# Designing a minibinder for flavin reductase

The target is flavin reductase from Alcaligenaceae.

Target sequence: MDKIKDAVDRAAFLEAMRCAVSSVTVVTTDGPAGRAGLTISAMCSLSADPPAVLVCINRLSPVLGIIQANGNFCVNLLGLEHRKVADVFAGRIPALRNDRFACAQWERGATGAPALVDALTALDCELVSHTSFASHEVLIGRVVDLRMRHQDPLIYVDRSYYGVGLRVDTEGATQ

Starting binder: SGGSAEAARQARIERALLEMRRSVLEEHLSPEGAKNFSPSELEEYREAYQIVKDALDAGASAYPAALRDMEERFN

Computed backbone of the complex, before any changes:
Amino acid sequence: MDKIKDAVDRAAFLEAMRCAVSSVTVVTTDGPAGRAGLTISAMCSLSADPPAVLVCINRLSPVLGIIQANGNFCVNLLGLEHRKVADVFAGRIPALRNDRFACAQWERGATGAPALVDALTALDCELVSHTSFASHEVLIGRVVDLRMRHQDPLIYVDRSYYGVGLRVDTEGATQ
Amino acid sequence: SGGSAEAARQARIERALLEMRRSVLEEHLSPEGAKNFSPSELEEYREAYQIVKDALDAGASAYPAALRDMEERFN
Repeated sequence: MDKIKDAVDRAAFLEAMRCAVSSVTVVTTDGPAGRAGLTISAMCSLSADPPAVLVCINRLSPVLGIIQANGNFCVNLLGLEHRKVADVFAGRIPALRNDRFACAQWERGATGAPALVDALTALDCELVSHTSFASHEVLIGRVVDLRMRHQDPLIYVDRSYYGVGLRVDTEGATQ
Repeated sequence: SGGSAEAARQARIERALLEMRRSVLEEHLSPEGAKNFSPSELEEYREAYQIVKDALDAGASAYPAALRDMEERFN
């Protein structure tokens, strides 16, 4: 028997999401509508063929409209040393509100989007599609160029930043 | 001149950004959209909506101030 149920309680959902582990990224853009960026954790790999990622951005964020007007974005995965960068682009450093990009070094990517010079990886994307649901927009980017600098990733879980903990799968080395 | 053409292009971009915001706010404030938000969020959205609508009605000279206000509210 099929029953239609109301969604779970919002507070219960938010509490559960504190358990989810995410990479920390800064999504950046530049072009006719200007330069902007935003710290997000709602990013995932979508496809290898073609190389594509998706990100989710609040529809009222100024960055969303700017990305859509520019047609590009770079996904900058952060390492441990980039905690300040994450805080700046999350709006937690009011002194830098008018010049958030001053907190680090950036290079212009092939699409025109700013790429963090020493990012764990910087995924330079053309915006290929977007779709909305409730408060958020899902953006799909085709990755046209990338850079890497091997380092420990910055992790977000339970409202806090972490590094990668103990590797737990090494017992299978003989398998 | 070059300055006037650049100003016109900038105003078109600014208008497009405000129109995107108006569209999102209208959807959030619709009967279906409003179910997703608290009363205090909806009041904030109504205030933002009025600012955006007034700026679009007033014309290009009003666009920068309205965009700055939206950045302060939602960035």

Every structure and outcome here comes from computer prediction rather than measurement.

## S1N+Y49L

Does S1N+Y49L make a better, worse or equivalent binder?

A better one, by prediction. Binder position 1 lies in a loop and position 49 in helix 3, and neither holds a steady contact with the target before or after. The contacts do not explain the gain, and neither swap can be credited alone. Both are kept in the parent, the best design so far, on which each round builds.

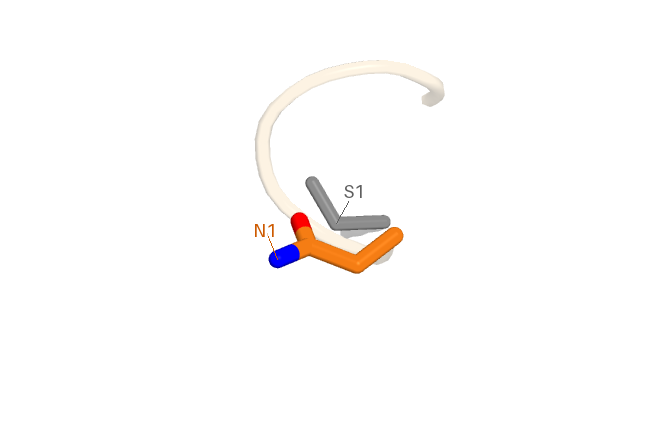
Binder swap S1N, with no target residue near enough to draw; close-ups show old side chains in gray, new ones in orange and target residues in blue. These views use one predicted model apiece and draw its polar contacts as dashes; the discussion ignores those that don't recur across predictions.

## Q10M+M20E+Y45L+F74L

How does Q10M+M20E+Y45L+F74L affect the bound state?

It is predicted to be strongly destabilised, and the variant is dropped. In the parent, Q10 grazes target P32, M20 rests against target G65, and Y45 and F74 both lean on target L60. The variant cannot be placed reliably. Removing aromatic rings around L60 may contribute, as may putting a charge near G65.

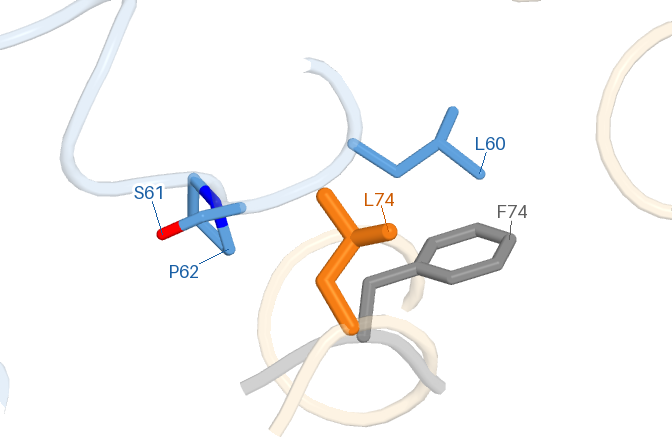
F74L laid onto the parent's pose, beside target L60, S61 and P62.

## Q10I+L17V+N36Y+F74Y

Is Q10I+L17V+N36Y+F74Y likely to make the binder stickier?

No, likely far less sticky, so the parent stays. Y36 gains contact with target F133 and A134, and Y74 still meets target L60. In helix 1, however, I10 drifts from target P32, and the shorter V17 trades target G65 and I66 for P62. Binder I13 also loses P32, and N75 loses P62. Poorer seating of helix 1 is one possible cause.

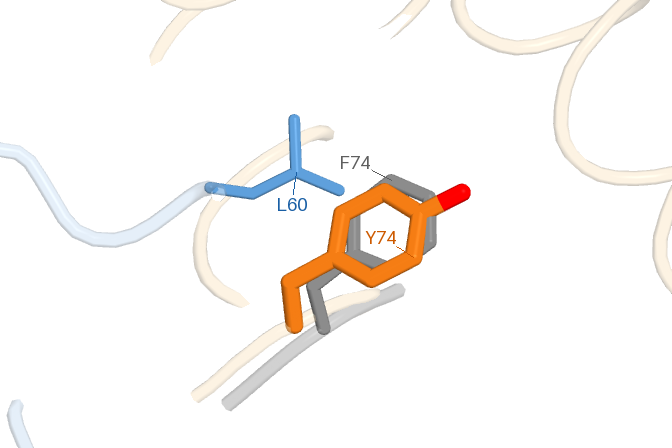
F74Y beside target L60, with the old binder laid onto the new pose.

## M20R

What impact does M20R have on binding?

Strongly negative, most likely, and it is set aside. M20, in helix 1, lies against target G65. Arginine keeps that contact, reaches target L64, and hydrogen-bonds to target Q68 and the R59 backbone. Target P62 meanwhile gains binder R21 and loses N75. These contacts do not explain the drop: extra hydrogen bonds need not make a better design.

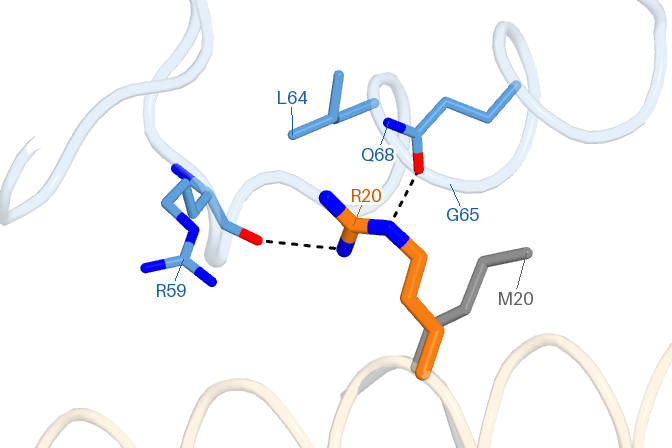
M20R with target R59, L64, G65 and Q68.

## L17Y+E27K

Tighter or looser binding after L17Y+E27K?

Much looser, the prediction says, so neither swap stays. In the parent's helix 1, L17 fits against target G65 and I66, while E27 forms a salt bridge with target R59. The variant has no convincing placement. Tyrosine may crowd the target helix, and lysine would face a like charge; either could be responsible.

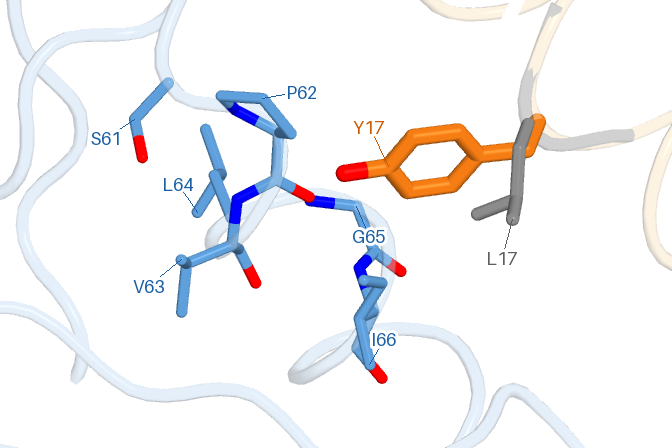
L17Y laid onto the parent's pose, beside target S61 through I66.

## R68Q

Is the R68Q variant a better, worse or equivalent binder?

A worse one, as modelled, so R68 remains. This helix 4 arginine has no lasting target contact, and glutamine only brushes target R97 and N98. Removing a positive charge near R97 might seem helpful, and the contacts leave the decline unexplained.

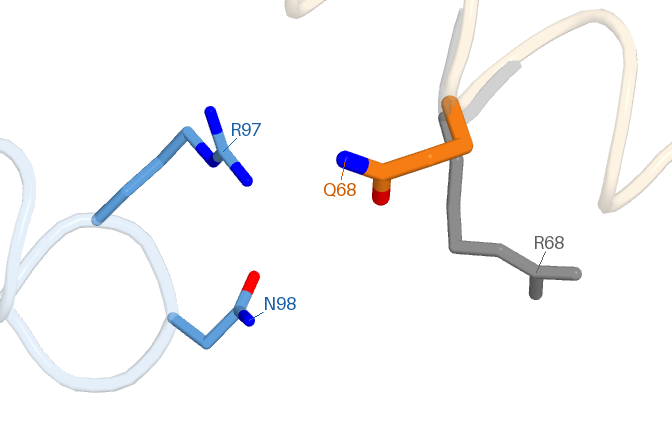
R68Q near target R97 and N98.

## I13M+E72Y+F74W+N75D

What does I13M+E72Y+F74W+N75D do to the bound state?

It is predicted to be destabilised, and the parent stands. Y72 turns a faint contact with target R97 into packing and a hydrogen bond, and W74 spans target N58 as well as L60. But M13 only skims target A33, where I13 met both P32 and A33, and D75 gives up target P62.

The whole pose shifts. Binder N36 and E41 gain target A134 and R10, while L17 leaves G65 and I66, H28 leaves L60, and R68 approaches the like-charged R97. The losses appear to outweigh the gains.

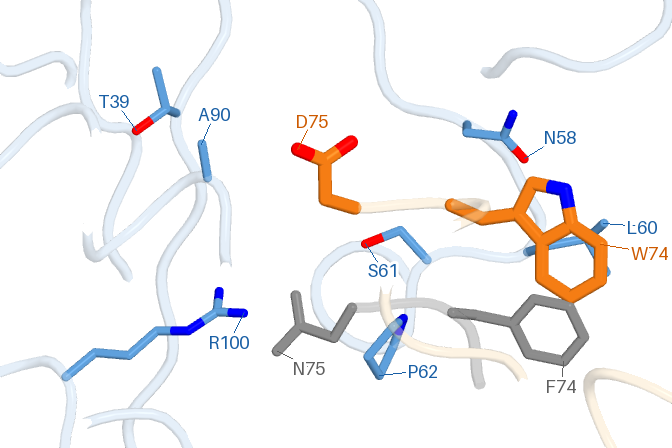
N75D and F74W among target residues including N58, L60, S61 and P62.

## E27F

Should E27F make the binder stickier toward the target?

No, it is expected to be far less sticky, and E27 is retained. Phenylalanine cannot supply the glutamate's salt bridge to target R59, and no dependable pose emerges. Because this swap comes alone, it suggests that the charge pair helps anchor helix 1, which also fits the result with lysine here.

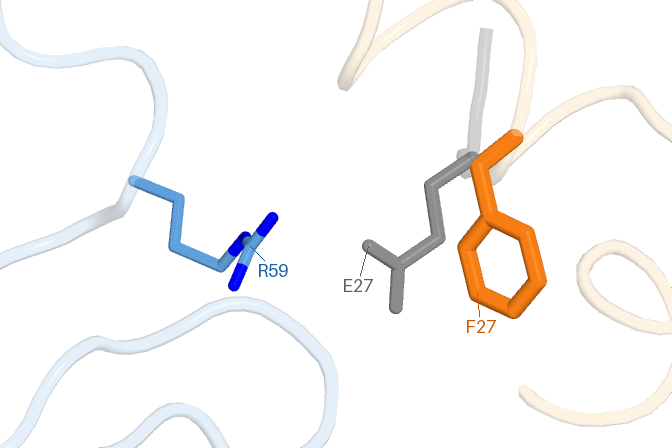
E27F beside target R59.

## Q10W

How would you describe the impact of Q10W on binding?

Negative, most likely, so it is not kept. Q10, early in helix 1, lightly touches target P32. Tryptophan settles against the neighbouring A33, and binder R21 gains a hydrogen bond to the target S61 backbone. The contacts offer no clear reason for the decline.

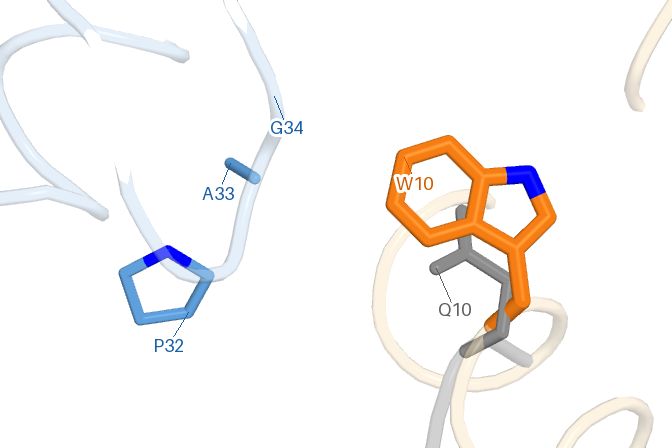
Q10W by target P32, A33 and G34.

## M20N+F37S+F74L+N75E

Is binding tighter or looser with M20N+F37S+F74L+N75E?

Far looser, by prediction, and the parent is unchanged. The original residues meet target G65, S135, L60 and P62, respectively, and the variant finds no trustworthy position. Smaller or more polar side chains may weaken several parts of the interface together, though no single swap can be blamed.

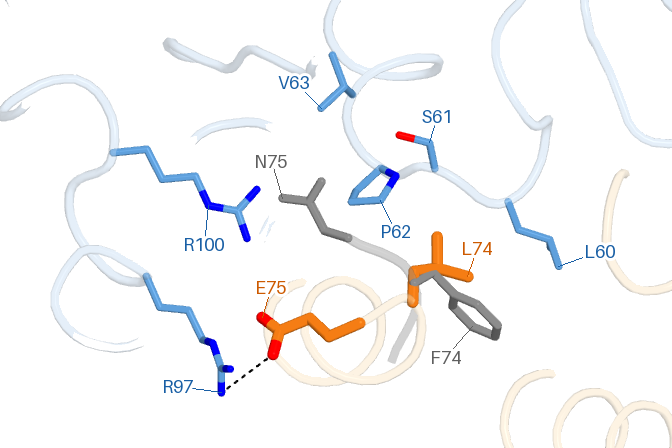
F74L and N75E near target L60, P62, R97 and R100.

## R21I

Does R21I give a better, worse or equivalent binder?

A far better one, according to the prediction, and it becomes the parent. R21, in helix 1, hydrogen-bonds to the backbone of target L60. Isoleucine gives up that bond and nestles against L60 and P62. From helix 4, binder L67 and M70 also close in on P62, while N75 moves from P62 to target L38 and I13 loses target P32.

Leucine and proline offer a greasy surface. A compact nonpolar side chain probably suits it better than a long charged one, and may let helix 4 join the cluster.

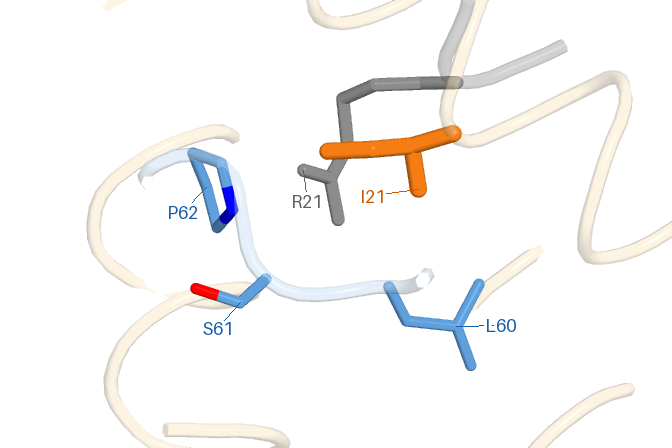
R21I against target L60, S61 and P62.

## E72D

How would you characterise the effect of E72D on the bound state?

It is essentially unaltered in the model, so the parent keeps E72. This helix 4 glutamate is just within reach of target R97 and R100. Aspartate forms a salt bridge with R97, and binder R68 comes against R97 too. The new bridge may be worth little because water competes for such charges.

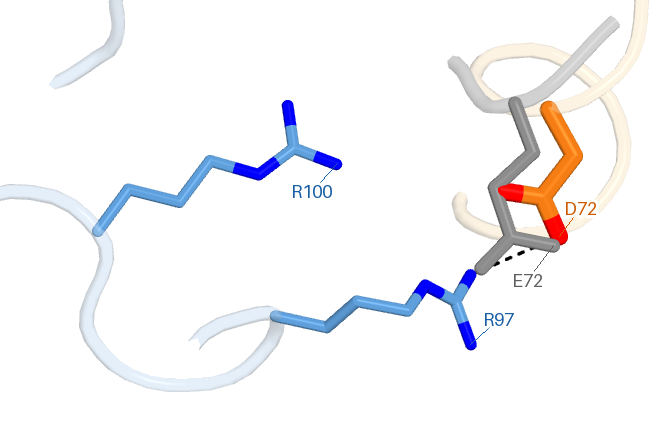
E72D near target R97 and R100.

## I21T+F37Q+E41F+L67K

Is the binder likely to be stickier with I21T+F37Q+E41F+L67K?

No, likely much less sticky, and all are discarded. T21 loses target P62 and hardly reaches L60, while K67 brings a charged residue against P62. Q37 trades target S135 for a hydrogen bond to target R10, but F41 forfeits the salt bridge with that arginine. Binder M20 and R68 gain contacts with target L64 and N98. These plausibly fail to offset a weakened nonpolar cluster and a lost charge pair.

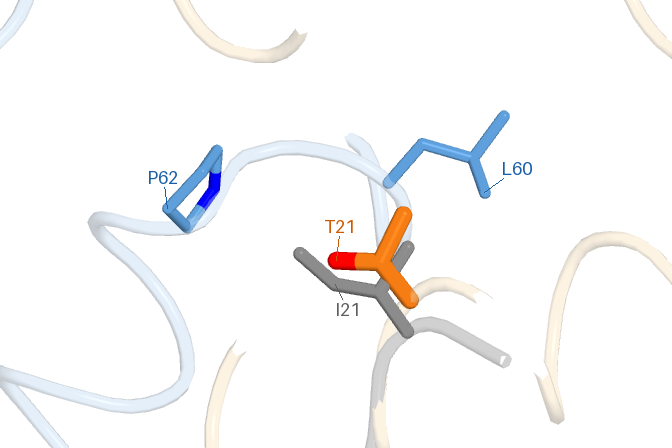
I21T beside target L60 and P62.

## R9H

What is the impact of R9H on binding?

Negligible, most likely, so R9 stays. The helix 1 arginine has no steady partner on this parent's target, and histidine merely grazes target P32. Such a marginal contact probably counts for little.

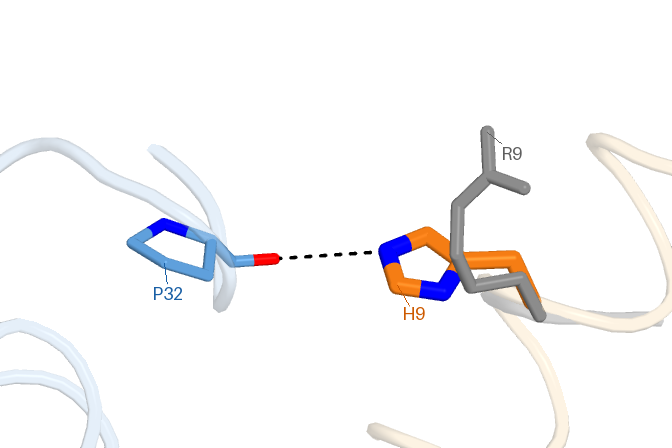
R9H near target P32.

## S23G

Tighter or looser after S23G?

Neither, really, as far as the prediction goes, and the parent carries on. Neither serine nor glycine at this helix 1 position stays in touch with the target. Glycine often weakens helices, but no such cost is evident here.

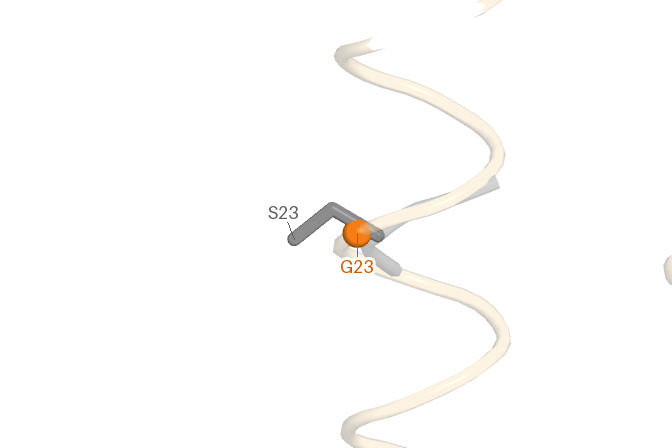
S23G, with no target residue close enough to draw.

## M20R+S23G+D69V+E72D

Does M20R+S23G+D69V+E72D make a better, worse or equivalent binder?

A better one, as computed, and all the swaps enter the parent. R20 keeps the methionine's contact with target G65, adds L64, and hydrogen-bonds to the backbone of target R59 and S61. G23, V69 and D72 have no steady target partners. Elsewhere, binder F37 gains target A134 and R68 meets target R97.

M20R alone was predicted to be far worse when position 21 was also arginine, so the neighbouring I21 may now let it settle. That is an inference: S23G and E72D each changed little alone, but D69V is untested by itself, and the gain belongs to the group.

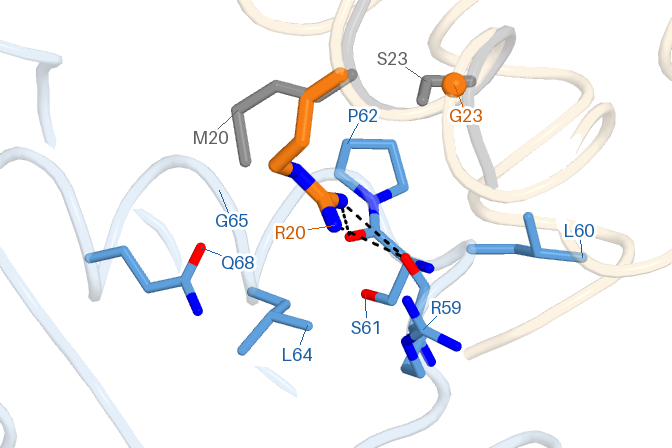
M20R and S23G, with target residues including R59, S61, L64 and G65.

## F37L+E41V+Y45I+M70S

What happens to the bound state with F37L+E41V+Y45I+M70S?

It is expected to be greatly destabilised, so the parent holds. There, F37 lies against target A134 and S135, E41 pairs with target R10, Y45 meets target L60, and M70 meets target P62. The variant yields no credible pose. Shrinking these side chains and removing the charge may take away too much support at once.

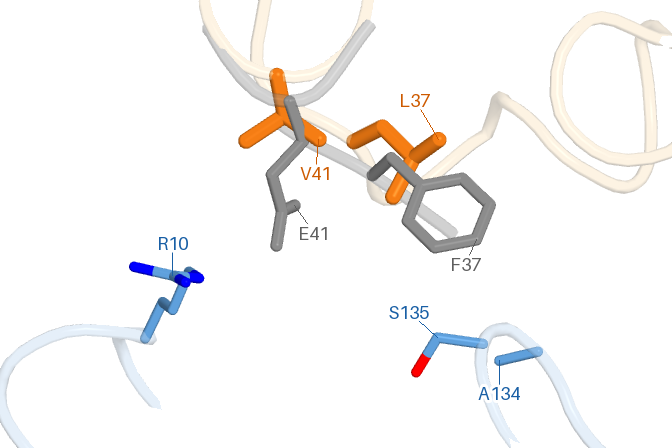
F37L and E41V laid onto the parent's pose, near target R10, A134 and S135.

## I21F

Is I21F likely to make the binder stickier?

No, likely far less sticky, and I21 stays. Phenylalanine still meets target L60 and P62, and binder I13 and N75 regain P32 and P62. However, binder R9 loses its hydrogen bond to the P32 backbone, and N36 and F37 both lose target A134. The larger ring may nudge the binder out of position, suggesting that size matters here as well as greasiness.

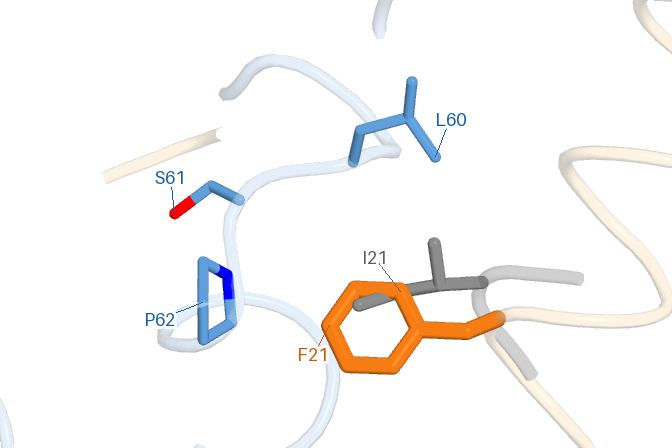
I21F against target L60, S61 and P62.

## The resulting design

Which design comes out best?

The parent from round 16, carrying S1N+M20R+R21I+S23G+Y49L+D69V+E72D. It is predicted to bind far better than the starting design, with a confidently modelled interface.

Final binder: NGGSAEAARQARIERALLERIRGVLEEHLSPEGAKNFSPSELEEYREALQIVKDALDAGASAYPAALRVMEDRFN

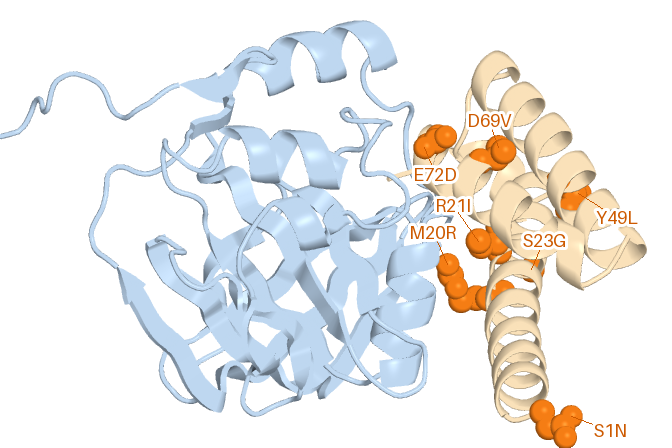
The whole final complex, with the target in pale blue, the binder in pale orange and side chains that differ from the start as orange spheres.

What does this target want from a binder?

The predictions favor a close nonpolar fit around target L60 and P62. The clearest evidence is at binder position 21, where isoleucine does far better than arginine or phenylalanine. Binder V24, L25, H28, Y45 and F74 also surround L60, while L67, M70 and E71 meet P62. L17 covers target G65 and I66, and F37 covers target A134 and S135. Changes at 17, 37, 45, 67, 70 and 74 all fared poorly, though always in groups, so their individual importance is uncertain.

Around that core, the predictions favor acidic side chains facing target arginines: E27 with R59, which has the most direct support, E41 with R10, and, untested, E71 with R100. Arginine at binder position 20 can bond to the target backbone, but appears in an improved design only alongside I21 and its companion swaps.

They argue against removing the charge at 27, putting a charged or bulky residue at 21, placing tryptophan at 10 or glutamine at 68, and trimming several interface side chains together. An added contact alone does not reliably improve predicted binding.